# A nanobody against a GIY-YIG nuclease family protein

Our target is a GIY-YIG nuclease family protein from Colwelliaceae, and the sequence we work with may be just one domain of it.

Target sequence: MLANMNSEEENKNICIMTHSFFSDVIRIELTDNDPKDYALSLSQSTPGNYSVVFSLECEQASNVVSRIKDYLSNKKYVSEFYQVSPKFVEQLLKRETLRIPVLDLA

Starting nanobody, 117 residues: QVQLVESGGGLVQAGDSLRLSCAASGRTDSIKGSGWFRQAPGKERERVASIRTSDGSTDYADSVKGRFTISRDNAKRTLYLQMNTLKPEDTAVYYCAAAASIVEDYWGQGTQVTVSS

A model of the two together, with the target as the first chain:
Amino acid sequence: MLANMNSEEENKNICIMTHSFFSDVIRIELTDNDPKDYALSLSQSTPGNYSVVFSLECEQASNVVSRIKDYLSNKKYVSEFYQVSPKFVEQLLKRETLRIPVLDLA
Amino acid sequence: QVQLVESGGGLVQAGDSLRLSCAASGRTDSIKGSGWFRQAPGKERERVASIRTSDGSTDYADSVKGRFTISRDNAKRTLYLQMNTLKPEDTAVYYCAAAASIVEDYWGQGTQVTVSS
């Protein structure tokens, strides 16, 4: 489920994941679950497995992910999969979260 | 385009061993990795083990680590699951799966493994 019932917990995790069989794509997802647990659950539907290579909890995570996906639109392979390096997206995410005014990251 | 057929299931007693086979046919050269899944009655399907084609690296569910071993014989186009020290909770239909791309995977029809106490 992508949204909380009442939005009282605004922070969500942004997860960048790689698949053990397909090193040329990454998966970008938003979850309120622990990123490693989320990757394990996704791995139950594929003969390989997903690994989290970077995750970030932040306010307005859905807006950050939307902006990132817009920037990456010409690299979209299918659905939530993008043909970009995980390091590039990690750097992009770090930049985009620093642009949130009055950010209180723990 | 790829067909997978499992065999080797059956009824065994707790503590027994069993070896499952998955024969692959068709365009098997496109497969980047393979794995075994299982589904017990009334439960969701779960991943048991996987093996990457490029380097043979493996991964296992915690519930089977140390008891199950995935392997493959490329010459025979066959994937194996060696299951040792079987427990009643291992009772399930076991499926073999293979992936050609992140959105293209193939599944067998399954083989029943029943472990009695």

Residues are numbered sequentially along each chain, without an antibody numbering scheme. Every structure and every effect on binding here is computed, and none is measured.

The site on the target is rich in aromatic side chains. One stretch supplies His19, Ser20, Phe21 and Phe22, and another supplies Tyr77, Val78 and Phe81. A short helix from Ser43 to Ser45 leads into Thr46, Pro47, Gly48 and Asn49.

In the starting model, the binder's CDR1 and CDR2 meet the Phe21–Phe22 loop, its framework lies against Gln44, Thr46 and Pro47, and its CDR3 spans from Pro47 to Phe81. A script picks the changes, and we compare each mutant with the best design so far, which I call the current lead.

## Facing Phe21 and Phe22

Versus the current lead, G33R is predicted to bind far worse. The binder's Gly33, in CDR1, only grazes the target's Phe21, and with arginine there the model finds no reliable binding pose. A long, charged side chain may have nowhere to go, or the loop may need a backbone shape that glycine adopts most easily.

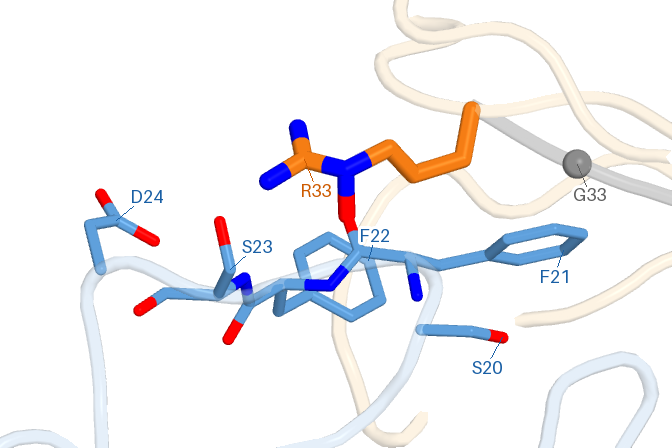
G33R near the target's Ser20, Phe21 and Phe22, with the old side chain in gray, the new one in orange and target residues in blue. In every panel, a dashed line is a polar contact in that particular model; the text follows the consensus of the predictions, so the two can differ.

Predicted binding strength for K32W/D59N/A100L is lower than for the current lead. Tryptophan at CDR1 position 32 rests on the target's Phe22, just as lysine does. Position 59 in CDR2 has no lasting contact either way, and leucine at CDR3 position 100 loses alanine's faint touch on Phe22. The added hydrophobic bulk finds no new partner, but we cannot single out one change for the loss.

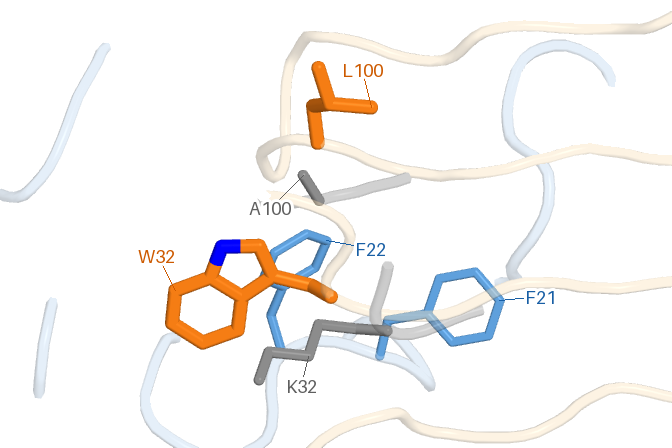
K32W and A100L beside the target's Phe21 and Phe22.

With R52W, the binder is expected to grip the target less well. Its Arg52, in CDR2, hydrogen-bonds to the backbone of the target's Ser20 and lies against Phe21. Tryptophan leaves the pose uncertain. Its rigid ring probably cannot copy the way arginine combines packing with a flexible reach to the backbone.

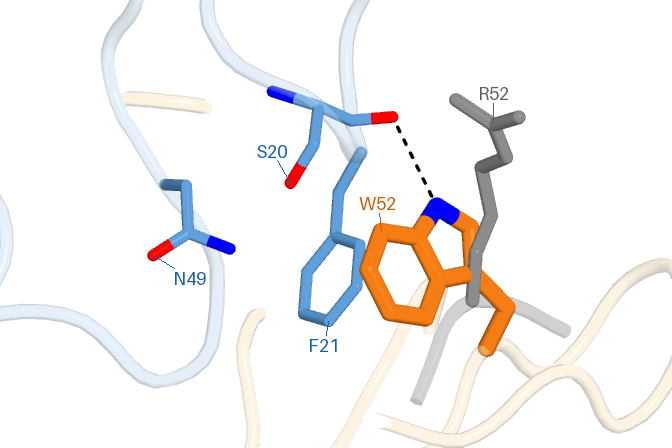
R52W with the target's Ser20, Phe21 and Asn49.

For K32M/G33Y/D59N, modelled binding deteriorates sharply against the current lead. The lead has Lys32 on the target's Phe22 and Gly33 just brushing Phe21, while the mutant has no dependable pose. Replacing the glycine is my suspect, given G33R, but the other changes are not cleared.

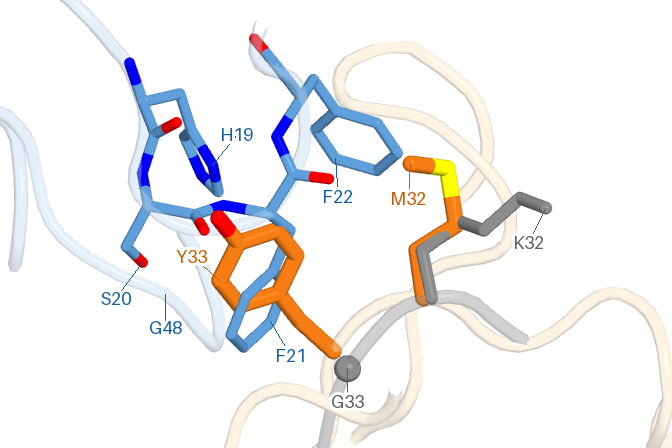
G33Y and K32M, with the mutant laid onto the earlier design's pose, near the target's His19, Phe21 and Phe22.

Versus the current lead, K32R/A99P/A100S should bind far worse, by prediction. The binder's Ala99, in CDR3, sits against the target's Phe22 and Pro47, and Lys32 and, more faintly, Ala100 also meet Phe22. The mutant cannot be placed with confidence. Proline restricts the backbone and might distort CDR3, although all of these changes border the same target ring and any could contribute.

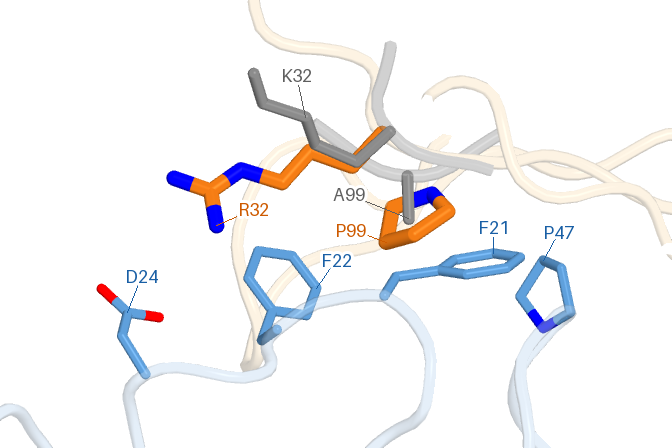
A99P and K32R near the target's Phe21, Phe22 and Pro47.

Computed binding strength for G33E/S50Y/A99V is far below that of the current lead. In the lead, the binder's Ser50 in CDR2 skims the target's Phe21, Pro47 and Gly48, with Gly33 also near Phe21 and Ala99 on Pro47 and Phe22. Enlarging them together leaves no credible pose. Crowding is plausible, but since Gly33 is replaced again, we learn little about tyrosine or valine individually.

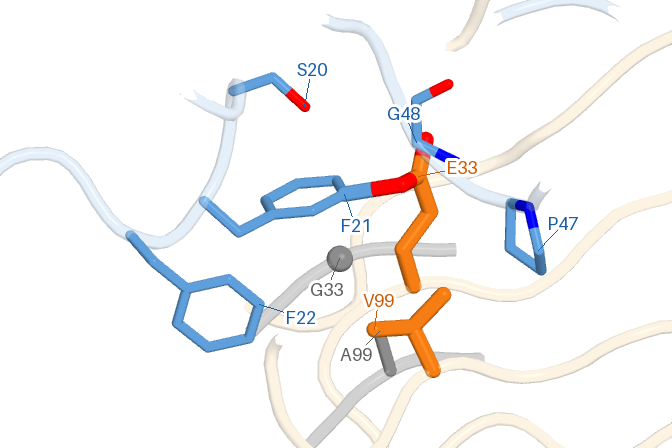
A99V and G33E near the target's Phe21, Phe22, Pro47 and Gly48.

## CDR3 at Tyr77, Val78 and Phe81

With I102V, the binder is predicted to grip the target better. Its Ile102, in CDR3, packs against the target's His19, Phe22, Tyr77 and Phe81. Valine, a methylene shorter, gives up His19 and keeps the rest. The contacts do not really explain the gain, though the loop may settle more comfortably among these rings. We carry I102V forward as the current lead.

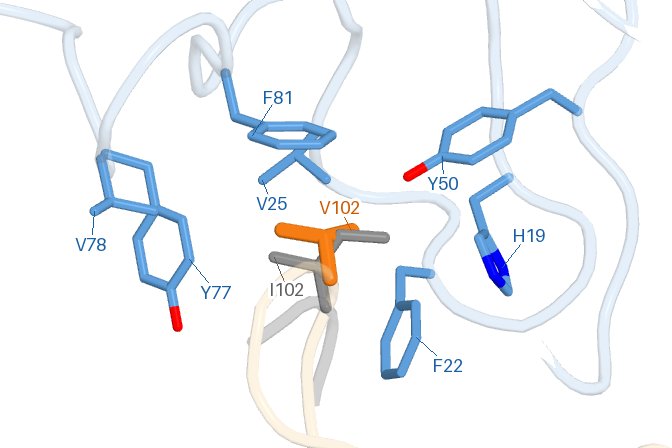
I102V among the target's His19, Phe22, Tyr77 and Phe81.

For V103F, predicted binding deteriorates relative to the current lead. The binder's Val103 now lies on the target's Val78 and Phe81, and phenylalanine keeps both while adding Ser79. Touching more of the target is not enough here. With the loop arranged this way, the ring may be too large to sit well.

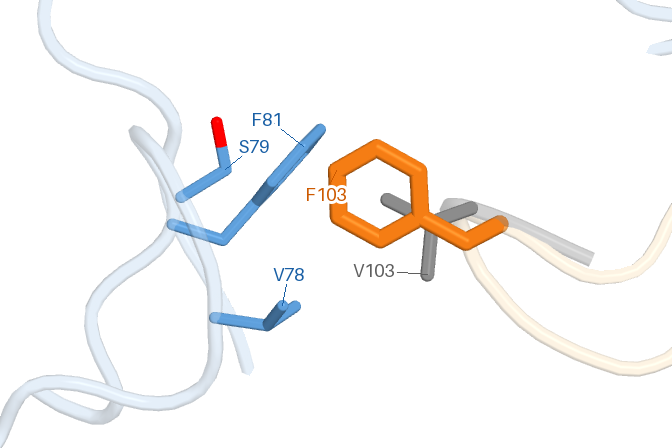
V103F beside the target's Val78, Ser79 and Phe81.

## Around Pro47 and the neighbouring rings

Versus the current lead, G35L/I51S/A100F is modelled to bind worse. Leucine at CDR1 position 35 turns a faint contact with the target's Pro47 into real packing on Pro47 and Phe21. Positions 51 and 100 still only skim Phe21 and Phe22, respectively.

Now look at the framework. The binder's Phe37 loses the target's Gln44 and Pro47, and its Arg47 trades a backbone hydrogen bond with Gln44 for a bond to the backbone of Gly48. Val102 also picks up His19. The binder seems to have shifted, perhaps losing more at the framework than it gains elsewhere.

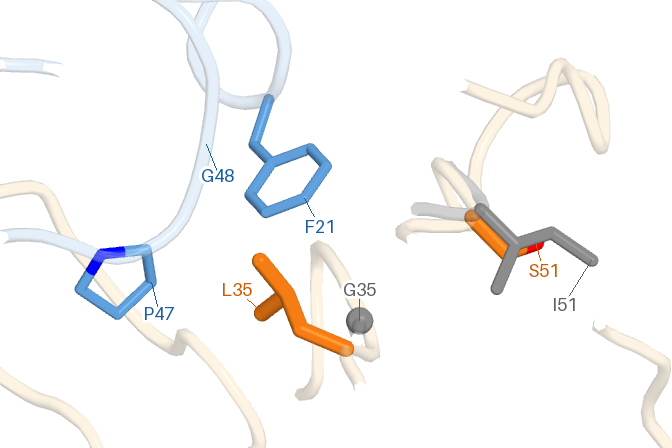
G35L and I51S near the target's Phe21, Pro47 and Gly48.

Predicted binding strength for A99G is about level with the current lead. Without the methyl group, packing on the target's Phe22 and Pro47 fades to a light touch. I infer that alanine contributes little at this position, and we stay with the lead.

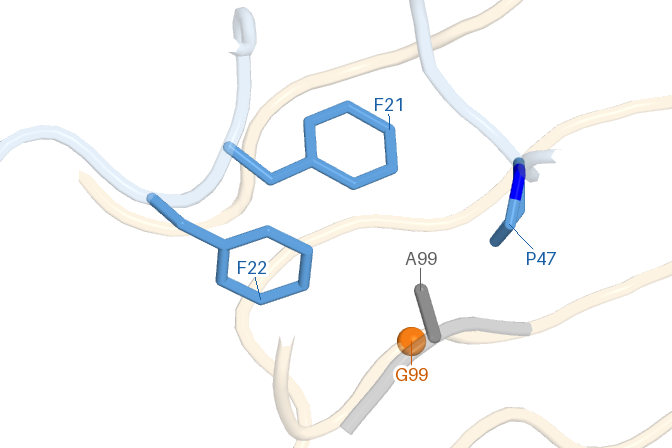
A99G with the target's Phe21, Phe22 and Pro47.

With G33L, the binder is expected to grip the target far worse. Gly33 brushes the target's Phe21 and Pro47, which might seem good company for leucine, yet no reliable pose emerges. So the trouble at this position appears to go beyond charge.

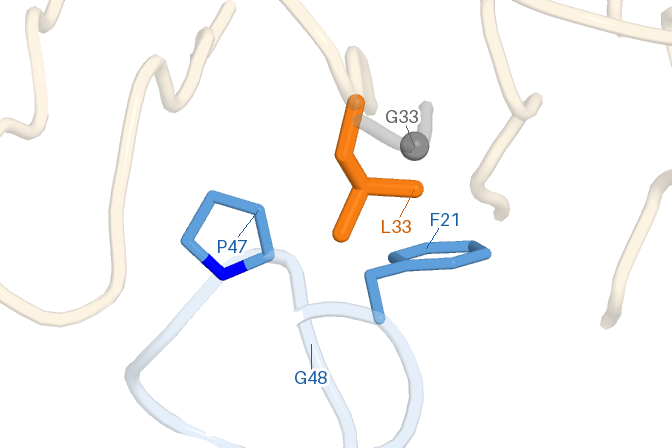
G33L near the target's Phe21, Pro47 and Gly48.

For V103I, computed binding stays about where it is in the current lead. Isoleucine keeps the packing on the target's Val78 and drops that on Phe81. This similar branched, nonpolar side chain seems to be tolerated without adding anything, and we keep valine.

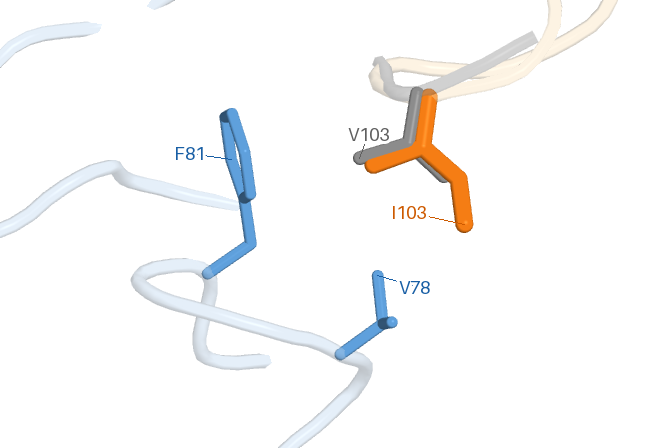
V103I beside the target's Val78 and Phe81.

Versus the current lead, S101W is predicted to bind far worse. The binder's Ser101, in CDR3, lightly touches the target's Phe22 and Tyr77. Tryptophan does pack on Tyr77, but the hydrogen bond between the binder's Arg47 backbone and the target's Gln44 disappears. The large ring may push the binder out of position, with effects reaching the framework.

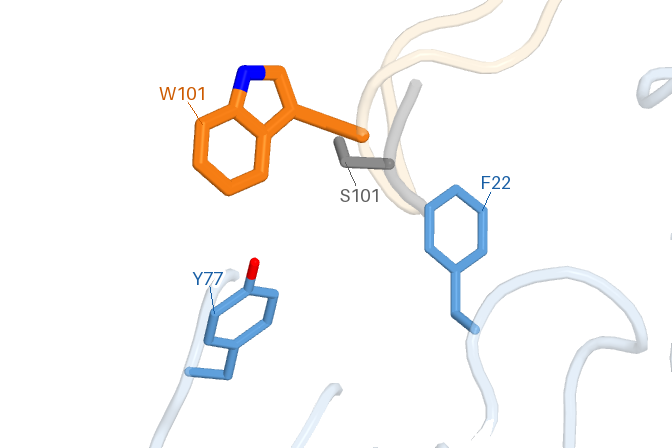
S101W with the target's Phe22 and Tyr77.

Modelled binding strength for G33S is far lower than for the current lead. Even serine, in place of the glycine near the target's Phe21 and Pro47, leaves us without a trustworthy pose. Charged, aromatic, aliphatic and now small polar replacements all appear in much poorer mutants. That suggests either no room for a side chain or a backbone conformation that needs glycine.

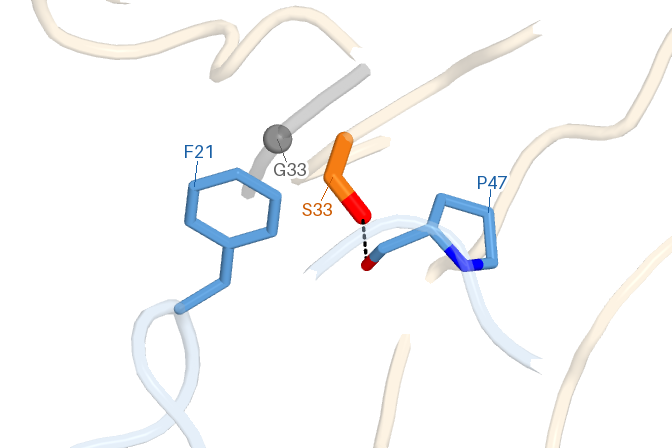
G33S near the target's Phe21 and Pro47.

With S34M, the binder is expected to grip the target about the same. Serine and methionine at this CDR1 position both merely graze the target's Phe21 and Pro47. The longer side chain probably points away from the interface, and the lead keeps its serine.

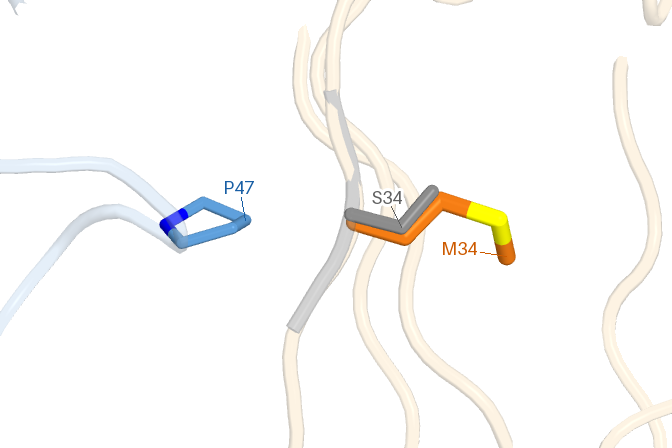
S34M near the target's Pro47.

## CDR3 and CDR1 from His19 to Thr46

For A99L/V102F/V103F, predicted binding improves on the current lead. Leucine at 99 keeps alanine's partners on the target, Phe22 and Pro47, and extends to His19 and Phe21. The binder's Phe102 leaves Phe22 and Phe81, packs on Tyr77 and Val78, and makes a backbone hydrogen bond with Tyr77. Its Phe103 moves off Val78 and in among His19, Phe22, Val25, Tyr77 and Phe81.

Notice that position 103 now holds roughly the place that 102 holds in the earlier designs. Remember that V103F alone is predicted to hurt. The loop seems to rearrange so that this ring has an aromatic pocket to fill, and the credit belongs to the combination. All three changes go into the current lead.

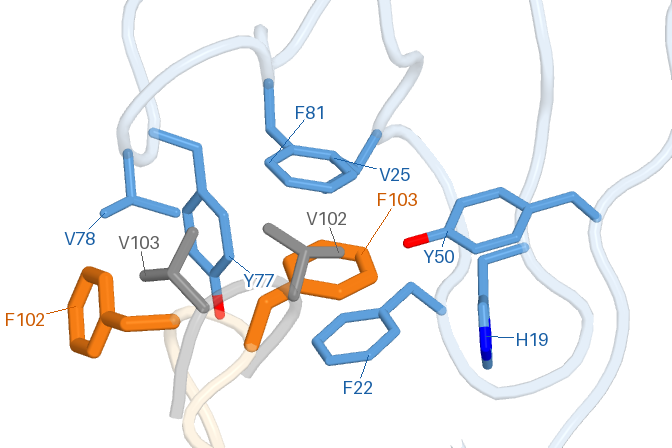
V102F and V103F, with the old binder laid onto the new pose, among the target's His19, Phe22, Tyr77, Val78 and Phe81.

Versus the current lead, D105E is predicted to bind better. The binder's Asp105, in CDR3, only just reaches the target's Ser45 and Thr46, whereas glutamate forms a hydrogen bond with Thr46. The charge is unchanged, so the extra methylene probably helps by bringing the carboxylate within range. We carry this change forward too.

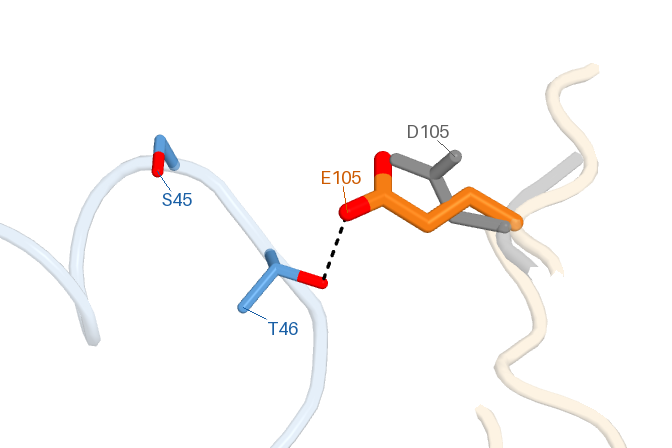
D105E beside the target's Ser45 and Thr46.

Computed binding strength for S34M, made on this lead, is about level with it. Methionine again has only the glancing contact with the target's Phe21 and Pro47 that serine has. The altered CDR3 apparently gives it nothing new to do, so serine stays.

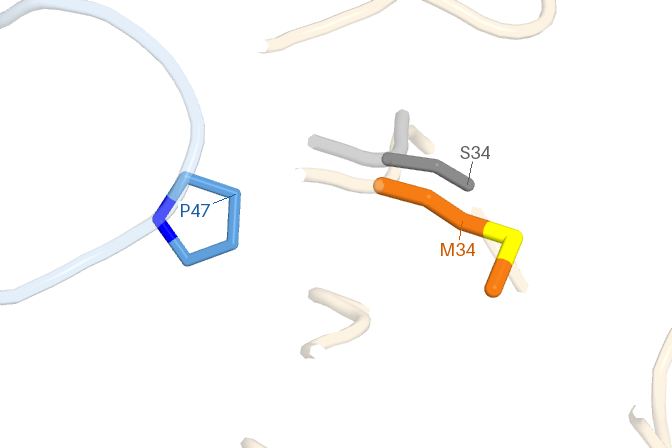
S34M with the target's Pro47.

## What this target wants

The best design overall differs from the start by A99L/I102F/V103F/D105E, all in CDR3. It is predicted to bind far better than the start, and its modelled interface is confident.

Final sequence: QVQLVESGGGLVQAGDSLRLSCAASGRTDSIKGSGWFRQAPGKERERVASIRTSDGSTDYADSVKGRFTISRDNAKRTLYLQMNTLKPEDTAVYYCAALASFFEEYWGQGTQVTVSS

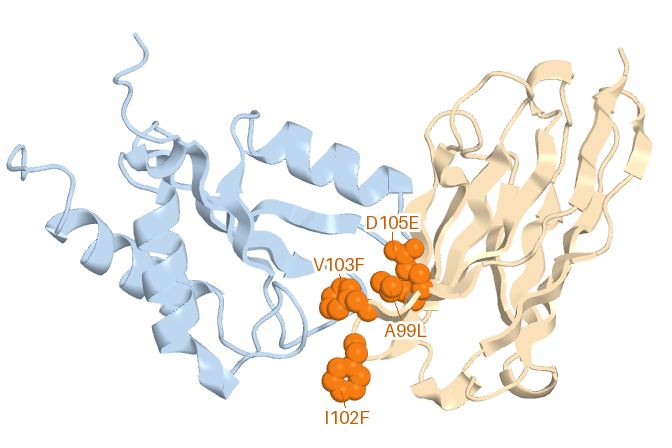
The whole final complex, with the target in pale blue, the binder in pale orange and the side chains that differ from the start as orange spheres.

The predictions favor a hydrophobic CDR3 whose residues fit as a set. Leucine at 99 covers the target's His19, Phe21, Phe22 and Pro47. Phenylalanine at 102 lies on Tyr77 and Val78, with its backbone bonded to Tyr77, and phenylalanine at 103 sits among His19, Phe22, Tyr77 and Phe81. At 105, they favor an acid long enough to reach Thr46.

Around this core, the binder's Arg52 bonds to the target's Ser20 backbone and packs on Phe21, and its Lys32 rests on Phe22. The binder's Phe37 and Ala97 cover Pro47, with Phe37 also on Thr46. In the final model, the binder's Arg47 and Asp59 both hydrogen-bond to the target's Asn49, although no mutant tests those bonds in isolation.

The predictions argue most consistently for keeping glycine at binder position 33. They also argue against tryptophan at 52 or 101, and against phenylalanine at 103 without its accompanying changes, while position 34 takes serine or methionine equally well. On this aromatic surface, they favor added bulk where it finds a pocket to fill and the rest of the binder can stay seated.